Researcher: The target is the ferritin-like metal-binding protein YciE from Oceanospirillaceae.

Target sequence: MSYRTVGDILEFSEGLHRHASALYEQLRDDTQRERVDMMLKLLADHEQRLATALERYRDGNKAAILNEWHQFEAADVADIVMDAKELHMDISVTELVQLALKVDDYLISAYQQLAAEASSAEVRALFEDLANLEQAEKISAVRAALSVDDW

Starting minibinder: KVRRMILILKFMLSILEEVVEAESRNGDDNDDFKEEVKEIAKEIKDILEEIEKNPDSKSEEEVVEALKEAYKKIIKVAKKFLKRVKEENQ

This is the structural model for those sequences.
């Protein structure tokens, strides 16, 4: 079983969101379609807000909370990302967005499990807040992504 | 099109780097995987710089083949790393 501190989990999660935000921003340079560019900006902003929230939780909590050990399988995200079936020259923006959104889904599930198994009310509340935030942001992100597919 | 291949490879590599770093915070034995990740990142960077500086030096087919080889290396490193993690957690 893999165990990580709350602080390590927050830092790992922040990194994932920052990489997704960077992917979306770089994809903006690849498109000339205004609606696709607007979608990518909304998605990049979505990931940036989540990264900023995680940084705030990491900076704003007591060391005792941040140093609590919890079961967390960070390596599972590698299975999700590396299970992409095929890299090909015609990979679509939609496929790349879907891959990045799978990472968001992984984090939602992870936060829900961490809250359910939390050893303290403070850690439970932290991960419940993060799960709720991620779910709220997911609605906005999915709506942005679907708007491009309908064009 | 090559650009999107580069972007997905960079994203995959960045995710792998985050995972290797996260697993290493509990121990010191993942420096070999950190170095493998850095070497792959350098390979992708070198491919991109060569295309930008010498756009006629390689055909699109040659670039795609090099990127597919980088992809295979990322998958191989990820599989070796995940196997080590699973064995340590038994």
């Amino acid at each position: 079983m893999s165990y990580r501190t709350v602080g390590d989990i927050l830092e790992f999660s922040e990194g994932l969101h920052r990489h997704a935000s960077a992917l979306y921003e770089q994809l903006r340079d690849d498109t000339q379609r205004e609606r696709v560019d607007m979608m990518l900006k909304l998605l990049a902003d979505h990931e940036q807000r989540l990264a900023t929230a995680l940084e705030r939780y990491r900076d704003g909590n007591k060391a005792a909370i941040l140093n609590e050990w919890h079961q967390f399988e960070a390596a599972d995200v590698a299975d999700i990302v590396m299970d992409a079936k095929e890299l090909h020259m015609d990979i679509s923006v939609t496929e790349l967005v879907q891959l990045a959104l799978k990472v968001d889904d992984y984090l939602i599930s992870a936060y829900q499990q961490l809250a359910a198994e939390a050893s303290s009310a403070e850690v439970r509340a932290l991960f419940e807040d993060l799960a709720n935030l991620e779910q709220a942001e997911k609605i906005s992100a999915v709506r942005a992504a679907l708007s491009v597919d309908d064009w | 099109k090559v650009r999107r291949m580069i972007l997905i490879l960079k994203f995959m590599l960045s995710i792998l780097e985050e995972v290797v770093e996260a697993e290493s915070r509990n121990g010191d034995d993942n420096d070999d995987f950190k170095e493998e990740v850095k070497e792959i990142a350098k390979e992708i960077k070198d491919i991109l710089e060569e295309i930008e500086k010498n756009p006629d030096s390689k055909s699109e087919e040659e670039v795609v083949e090099a990127l597919k080889e980088a992809y295979k290396k990322i998958i191989k490193v990820a599989k070796k790393f995940l196997k080590r993690v699973k064995e340590e957690n038994q």

All structures and outcomes here come from a prediction model, not from measurement.

What happens with A22->L and N26->Y in the binder's first helix?

Modeller: The pair scores above the start and becomes the baseline. Leucine keeps alanine's contact with the target's F12 and reaches F72 and A74. Asparagine only leaned on target R4, while tyrosine also meets W69 and hydrogen-bonds to D8. Both larger side chains plausibly fill unused space.

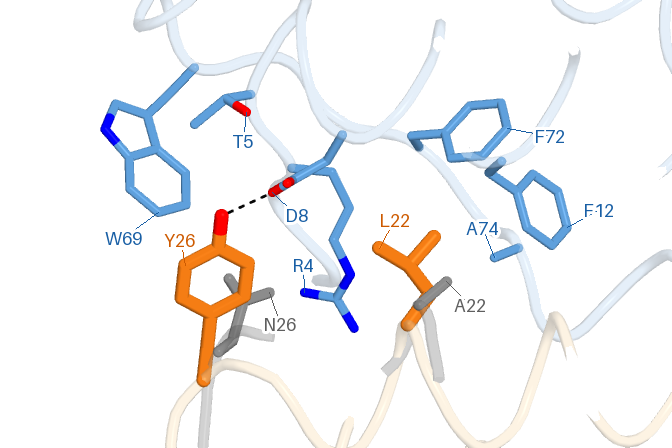
A22->L and N26->Y near target R4, D8, F12 and W69, with old side chains gray, new ones orange and target residues blue. The close-ups each come from a single predicted structure, whose polar contacts are dashed; only those that persist from model to model count as bonds in the text.

Researcher: Next, R3->H, E23->A and R25->K, in that helix?

Modeller: They score level with the baseline, which stays. Histidine adds a hydrogen bond to target D30, alanine loses the salt bridge to target R4, and lysine pairs with target D8 but no longer E11. Gains and losses may cancel.

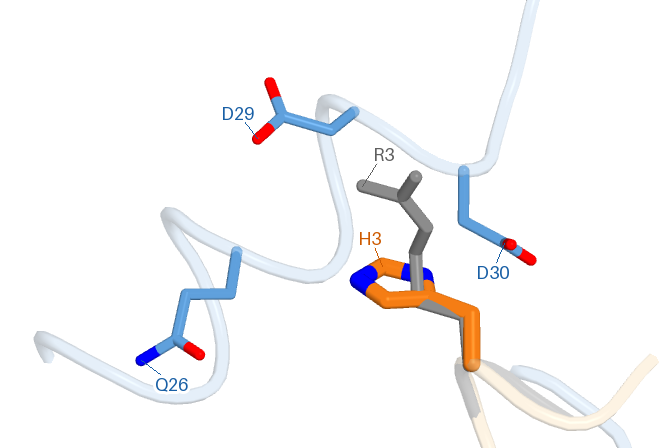
R3->H beside target Q26, D29 and D30.

Researcher: How about K1->V at the tip, L22->F, and L67->F in the third helix?

Modeller: That scores below the baseline. Phenylalanine 22 keeps leucine's partners and adds target I9, while the other two positions contact much the same residues as before. Some packing disappears elsewhere, but no clear cause emerges.

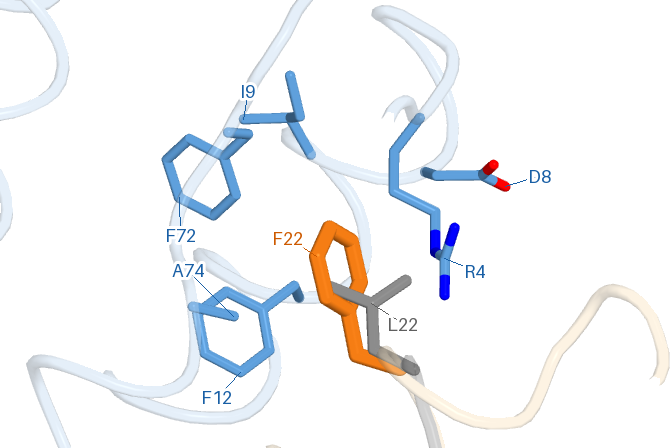
L22->F among target I9, F12, F72 and A74.

Researcher: And L9->A in the first helix with L82->Y in the third?

Modeller: The design again scores below the baseline. Alanine no longer reaches the target's L87, and tyrosine keeps target A75 and M82 but loses D79. Giving up the hydrophobic contact with L87 could be the cost.

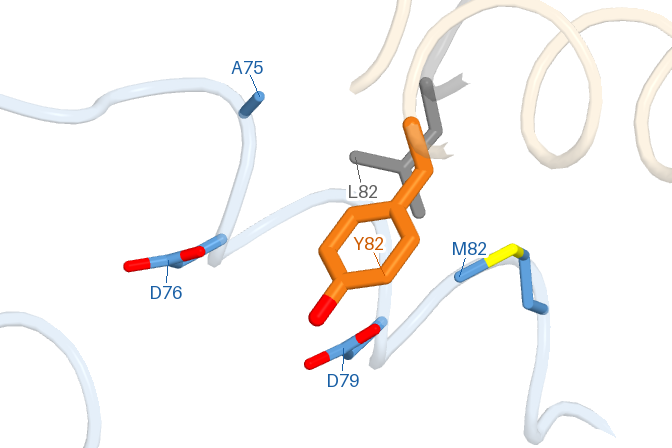
L82->Y near target A75, D79 and M82.

Researcher: What about I8->L and S14->G in the first helix, plus G27->Y in the following loop?

Modeller: This scores above the baseline and replaces it. Leucine trades the target's L99 for L87, keeping I91 and L96. Serine rested against target H19, whereas glycine hydrogen-bonds to it through the backbone. Tyrosine adds a hydrogen bond to target R4 where glycine had no steady contact. Any of these could contribute.

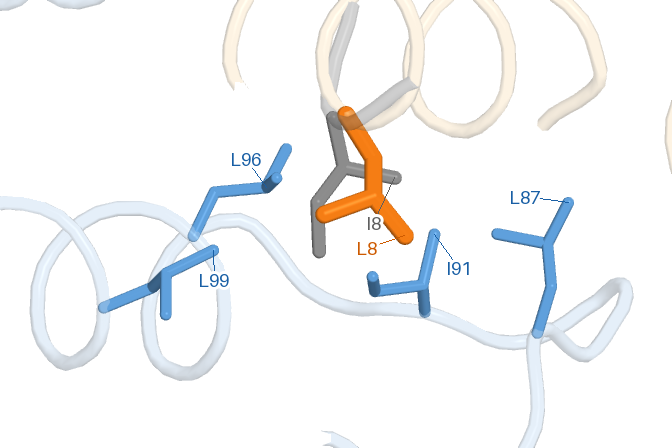
I8->L among target L87, I91, L96 and L99.

Researcher: Then R4->S and L22->V, with E60->A in the third helix?

Modeller: The score is essentially unchanged, so the baseline stands. Serine gives up arginine's salt bridge to target D30 and most of its packing. Valine loses target F72 and A74, and alanine loses target M89. New hydrogen bonds form at binder positions 22 and 23, though it is unclear whether they compensate.

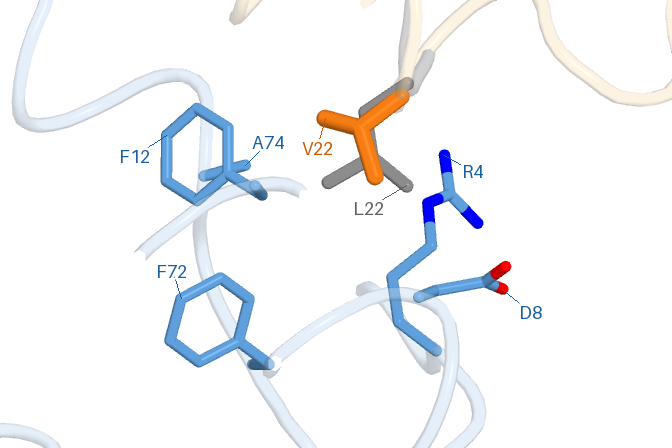
L22->V near target F12, F72 and A74.

Researcher: What do K1->S, I6->H in the first helix and L82->K do?

Modeller: Together they score above the baseline and are carried forward. Serine replaces a salt bridge to target D90 with a backbone-to-backbone hydrogen bond to M89. Position 6 has no steady contact either way. Lysine abandons leucine's packing and only grazes target D79, although its charge may suit that acidic neighbour. The contacts leave the gain largely unexplained.

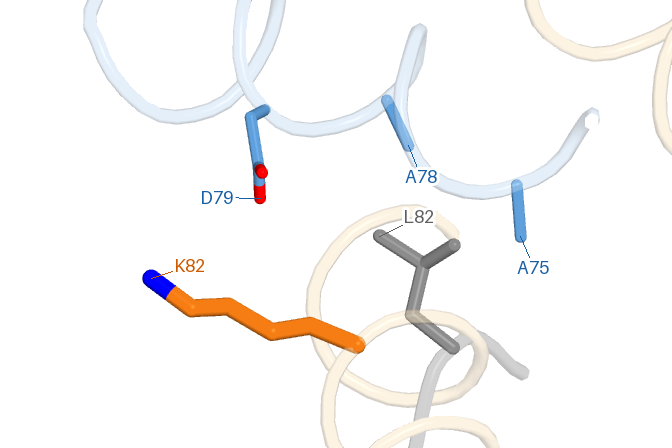
L82->K beside target A75, A78 and D79.

Researcher: In the first helix, L7->Y and Y26->G?

Modeller: Those score below the new baseline. Tyrosine 7 meets the target's Q26 and L27, just as leucine did. Glycine loses the ring's packing on target W69 and its hydrogen bonds to D8 and the T5 backbone, which seems the likelier cause.

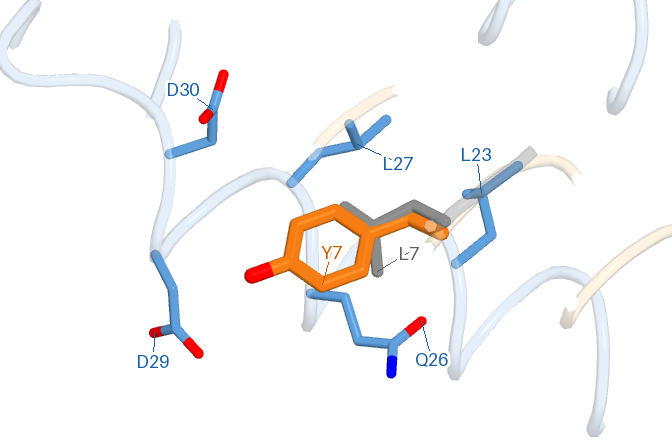
L7->Y near target Q26 and L27.

Researcher: Suppose we take G14->N, with I74->D and K79->R in the third helix?

Modeller: The result scores below the baseline. Asparagine rests on target H19 without glycine's backbone hydrogen bond, and position 79 still touches target M82. Position 74 scarcely reaches the target, so putting a charge in place of its isoleucine might instead disturb the binder's own packing.

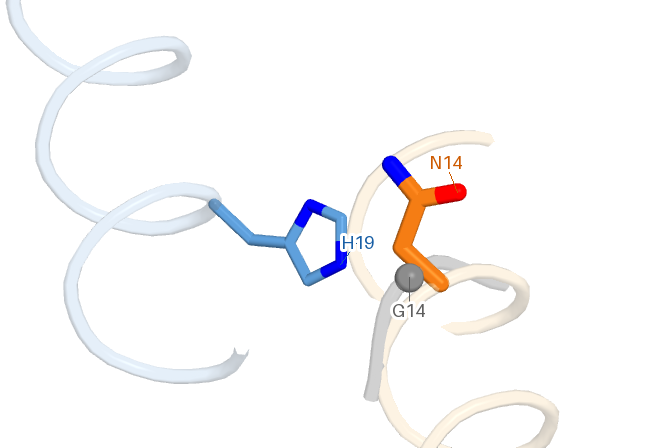
G14->N beside target H19.

Researcher: How does the first helix take R4->M, E18->D and Y26->L?

Modeller: This version also scores below the baseline. Methionine retains hydrophobic contacts but cannot form the salt bridge to target D30. The shorter aspartate still hydrogen-bonds to target H19 but loses G15 and L16. Leucine touches target W69 but lacks tyrosine's hydrogen bonds. The losses cannot be separated.

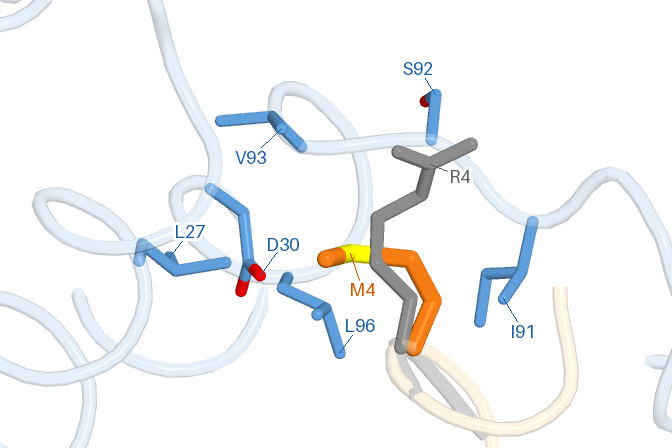
R4->M near target D30, I91 and L96.

Researcher: And L7->A with M12->L, along the same helix?

Modeller: They score about even, and neither is kept. Alanine retains target Q26 but loses L27. Leucine keeps target V81 and exchanges L99 for A84, so this hydrophobic surface appears to allow some variation.

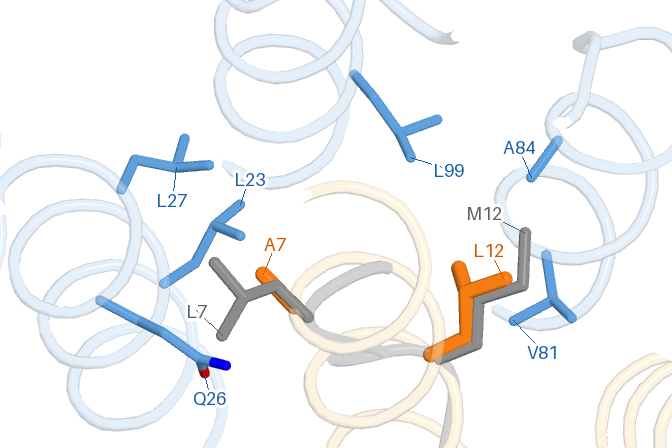
M12->L and L7->A near target Q26, L27, V81, A84 and L99.

Researcher: What comes of M5->R and V19->I, also in the first helix?

Modeller: Their score matches the baseline closely, and it stays. Arginine only brushes the target loop where methionine lay against L87, H88 and M89. Isoleucine shifts from target F12 and A74 toward V77 and A78, remaining on nonpolar surface.

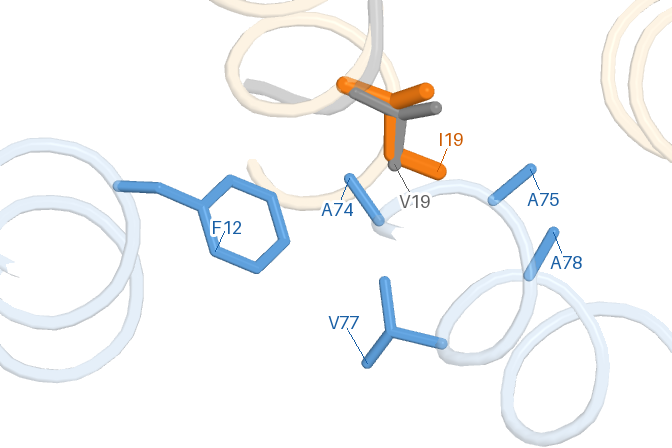
V19->I among target F12, A74, V77 and A78.

Researcher: At the binder's N-terminal end, S1->I and R4->A?

Modeller: The pair scores below the baseline. Position 1 loses its backbone hydrogen bond to target M89. Alanine loses arginine's links to target D30 and the I91 backbone. Since serine at position 4 was tolerated in another combination, losing arginine may not be the whole explanation.

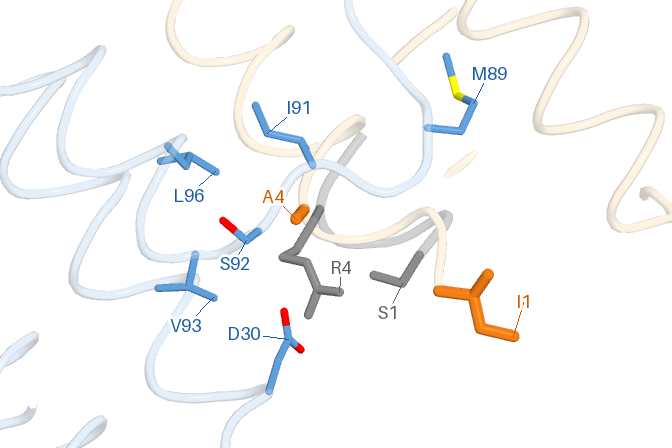
R4->A and S1->I near target D30, M89, I91 and L96.

Researcher: What about V2->L, M12->L and E18->L in the first helix?

Modeller: That scores far below the baseline, and the binder shifts on the target. Position 2 leaves target M89, and position 12 touches only target A84. Leucine 18 keeps target F12 but cannot hydrogen-bond to H19. M12->L was tolerated earlier, which points toward the other changes.

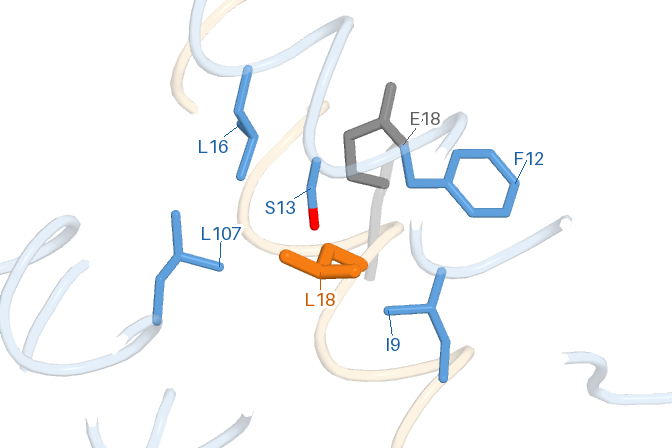
E18->L near target F12 and L16, with the old binder laid onto the new pose.

Researcher: Now S1->Y, with K10->Q and F11->Q in the first helix?

Modeller: These score below the baseline. Tyrosine touches target M89 without the backbone hydrogen bond, and position 10 remains marginal. Phenylalanine sat among the target's A20, L23, L99, A100 and V103. Glutamine reaches less of that patch, and its polar amide is probably a poor match.

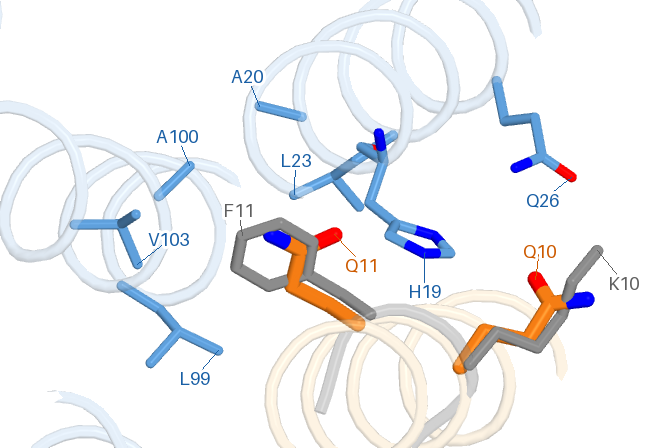
F11->Q and K10->Q near target L23, Q26, L99 and V103.

Researcher: And F11->V, M12->F and K79->V?

Modeller: They score on a par with the baseline, which is retained. Valine 11 touches only target L23 and L99, while phenylalanine 12 adds target A84 to methionine's partners. Position 79 stays on target M82. Valine is nonpolar, unlike glutamine, and its larger neighbour may make up for the lost bulk.

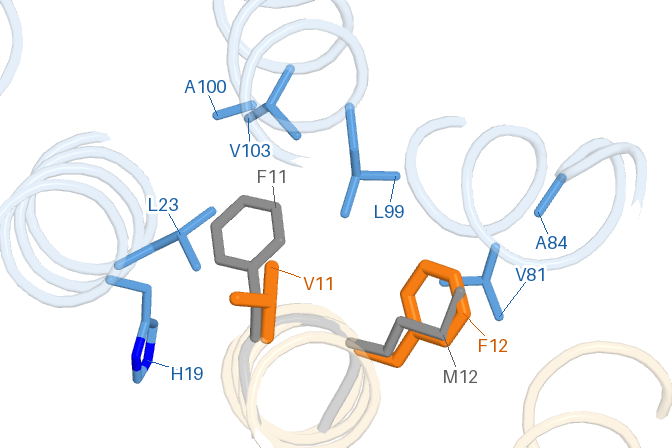
F11->V and M12->F near target L23, V81, A84 and L99.

Researcher: What follows from G14->H, E18->W and Y26->W?

Modeller: The design scores far below the baseline. Positions 14 and 18 both lose their hydrogen bonds to target H19, although tryptophan 18 finds the backbone of target F12. Tryptophan 26 keeps tyrosine's packing partners but not its hydrogen bonds. Bulk seems a poor substitute for these polar links.

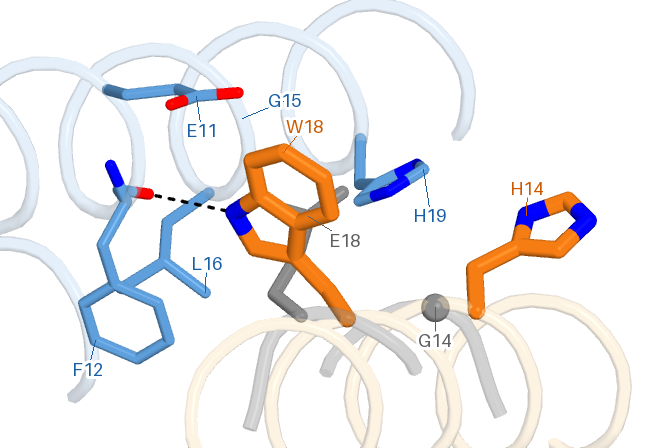
E18->W and G14->H near target F12, L16 and H19.

Researcher: Which design comes out best, and what does this target want?

Modeller: The best carries A22->L, N26->Y, I8->L, S14->G, G27->Y, K1->S, I6->H and L82->K. It scores far above the start, with a confidently predicted interface.

Final sequence: SVRRMHLLLKFMLGILEEVVELESRYYDDNDDFKEEVKEIAKEIKDILEEIEKNPDSKSEEEVVEALKEAYKKIIKVAKKFKKRVKEENQ

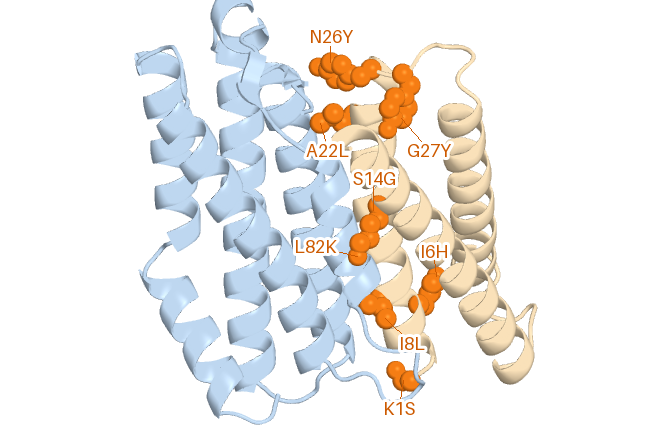
The final complex, with the target pale blue, the binder pale orange and side chains that differ from the start as orange spheres.

Modeller: The binder's first helix carries most of the interface. The predictions favor nonpolar side chains at binder positions 8, 9, 11, 12, 15 and 19, against the target's hydrophobic face, with some freedom of size at 11 and 12. They also favor leucine at 22, beside target F12.

Polar contacts complete the fit. Binder G14 and E18 hydrogen-bond to target H19, and binder Y26 combines packing on target W69 with hydrogen bonds to D8 and T5. Binder R3 and R4 pair with target D30, though R4 is replaceable in one combination.

The predictions argue against a polar residue at 11, enlarging G14, and replacing E18 or Y26, especially with bulky side chains that lose those hydrogen bonds. Every round combines changes, so these preferences remain inferences.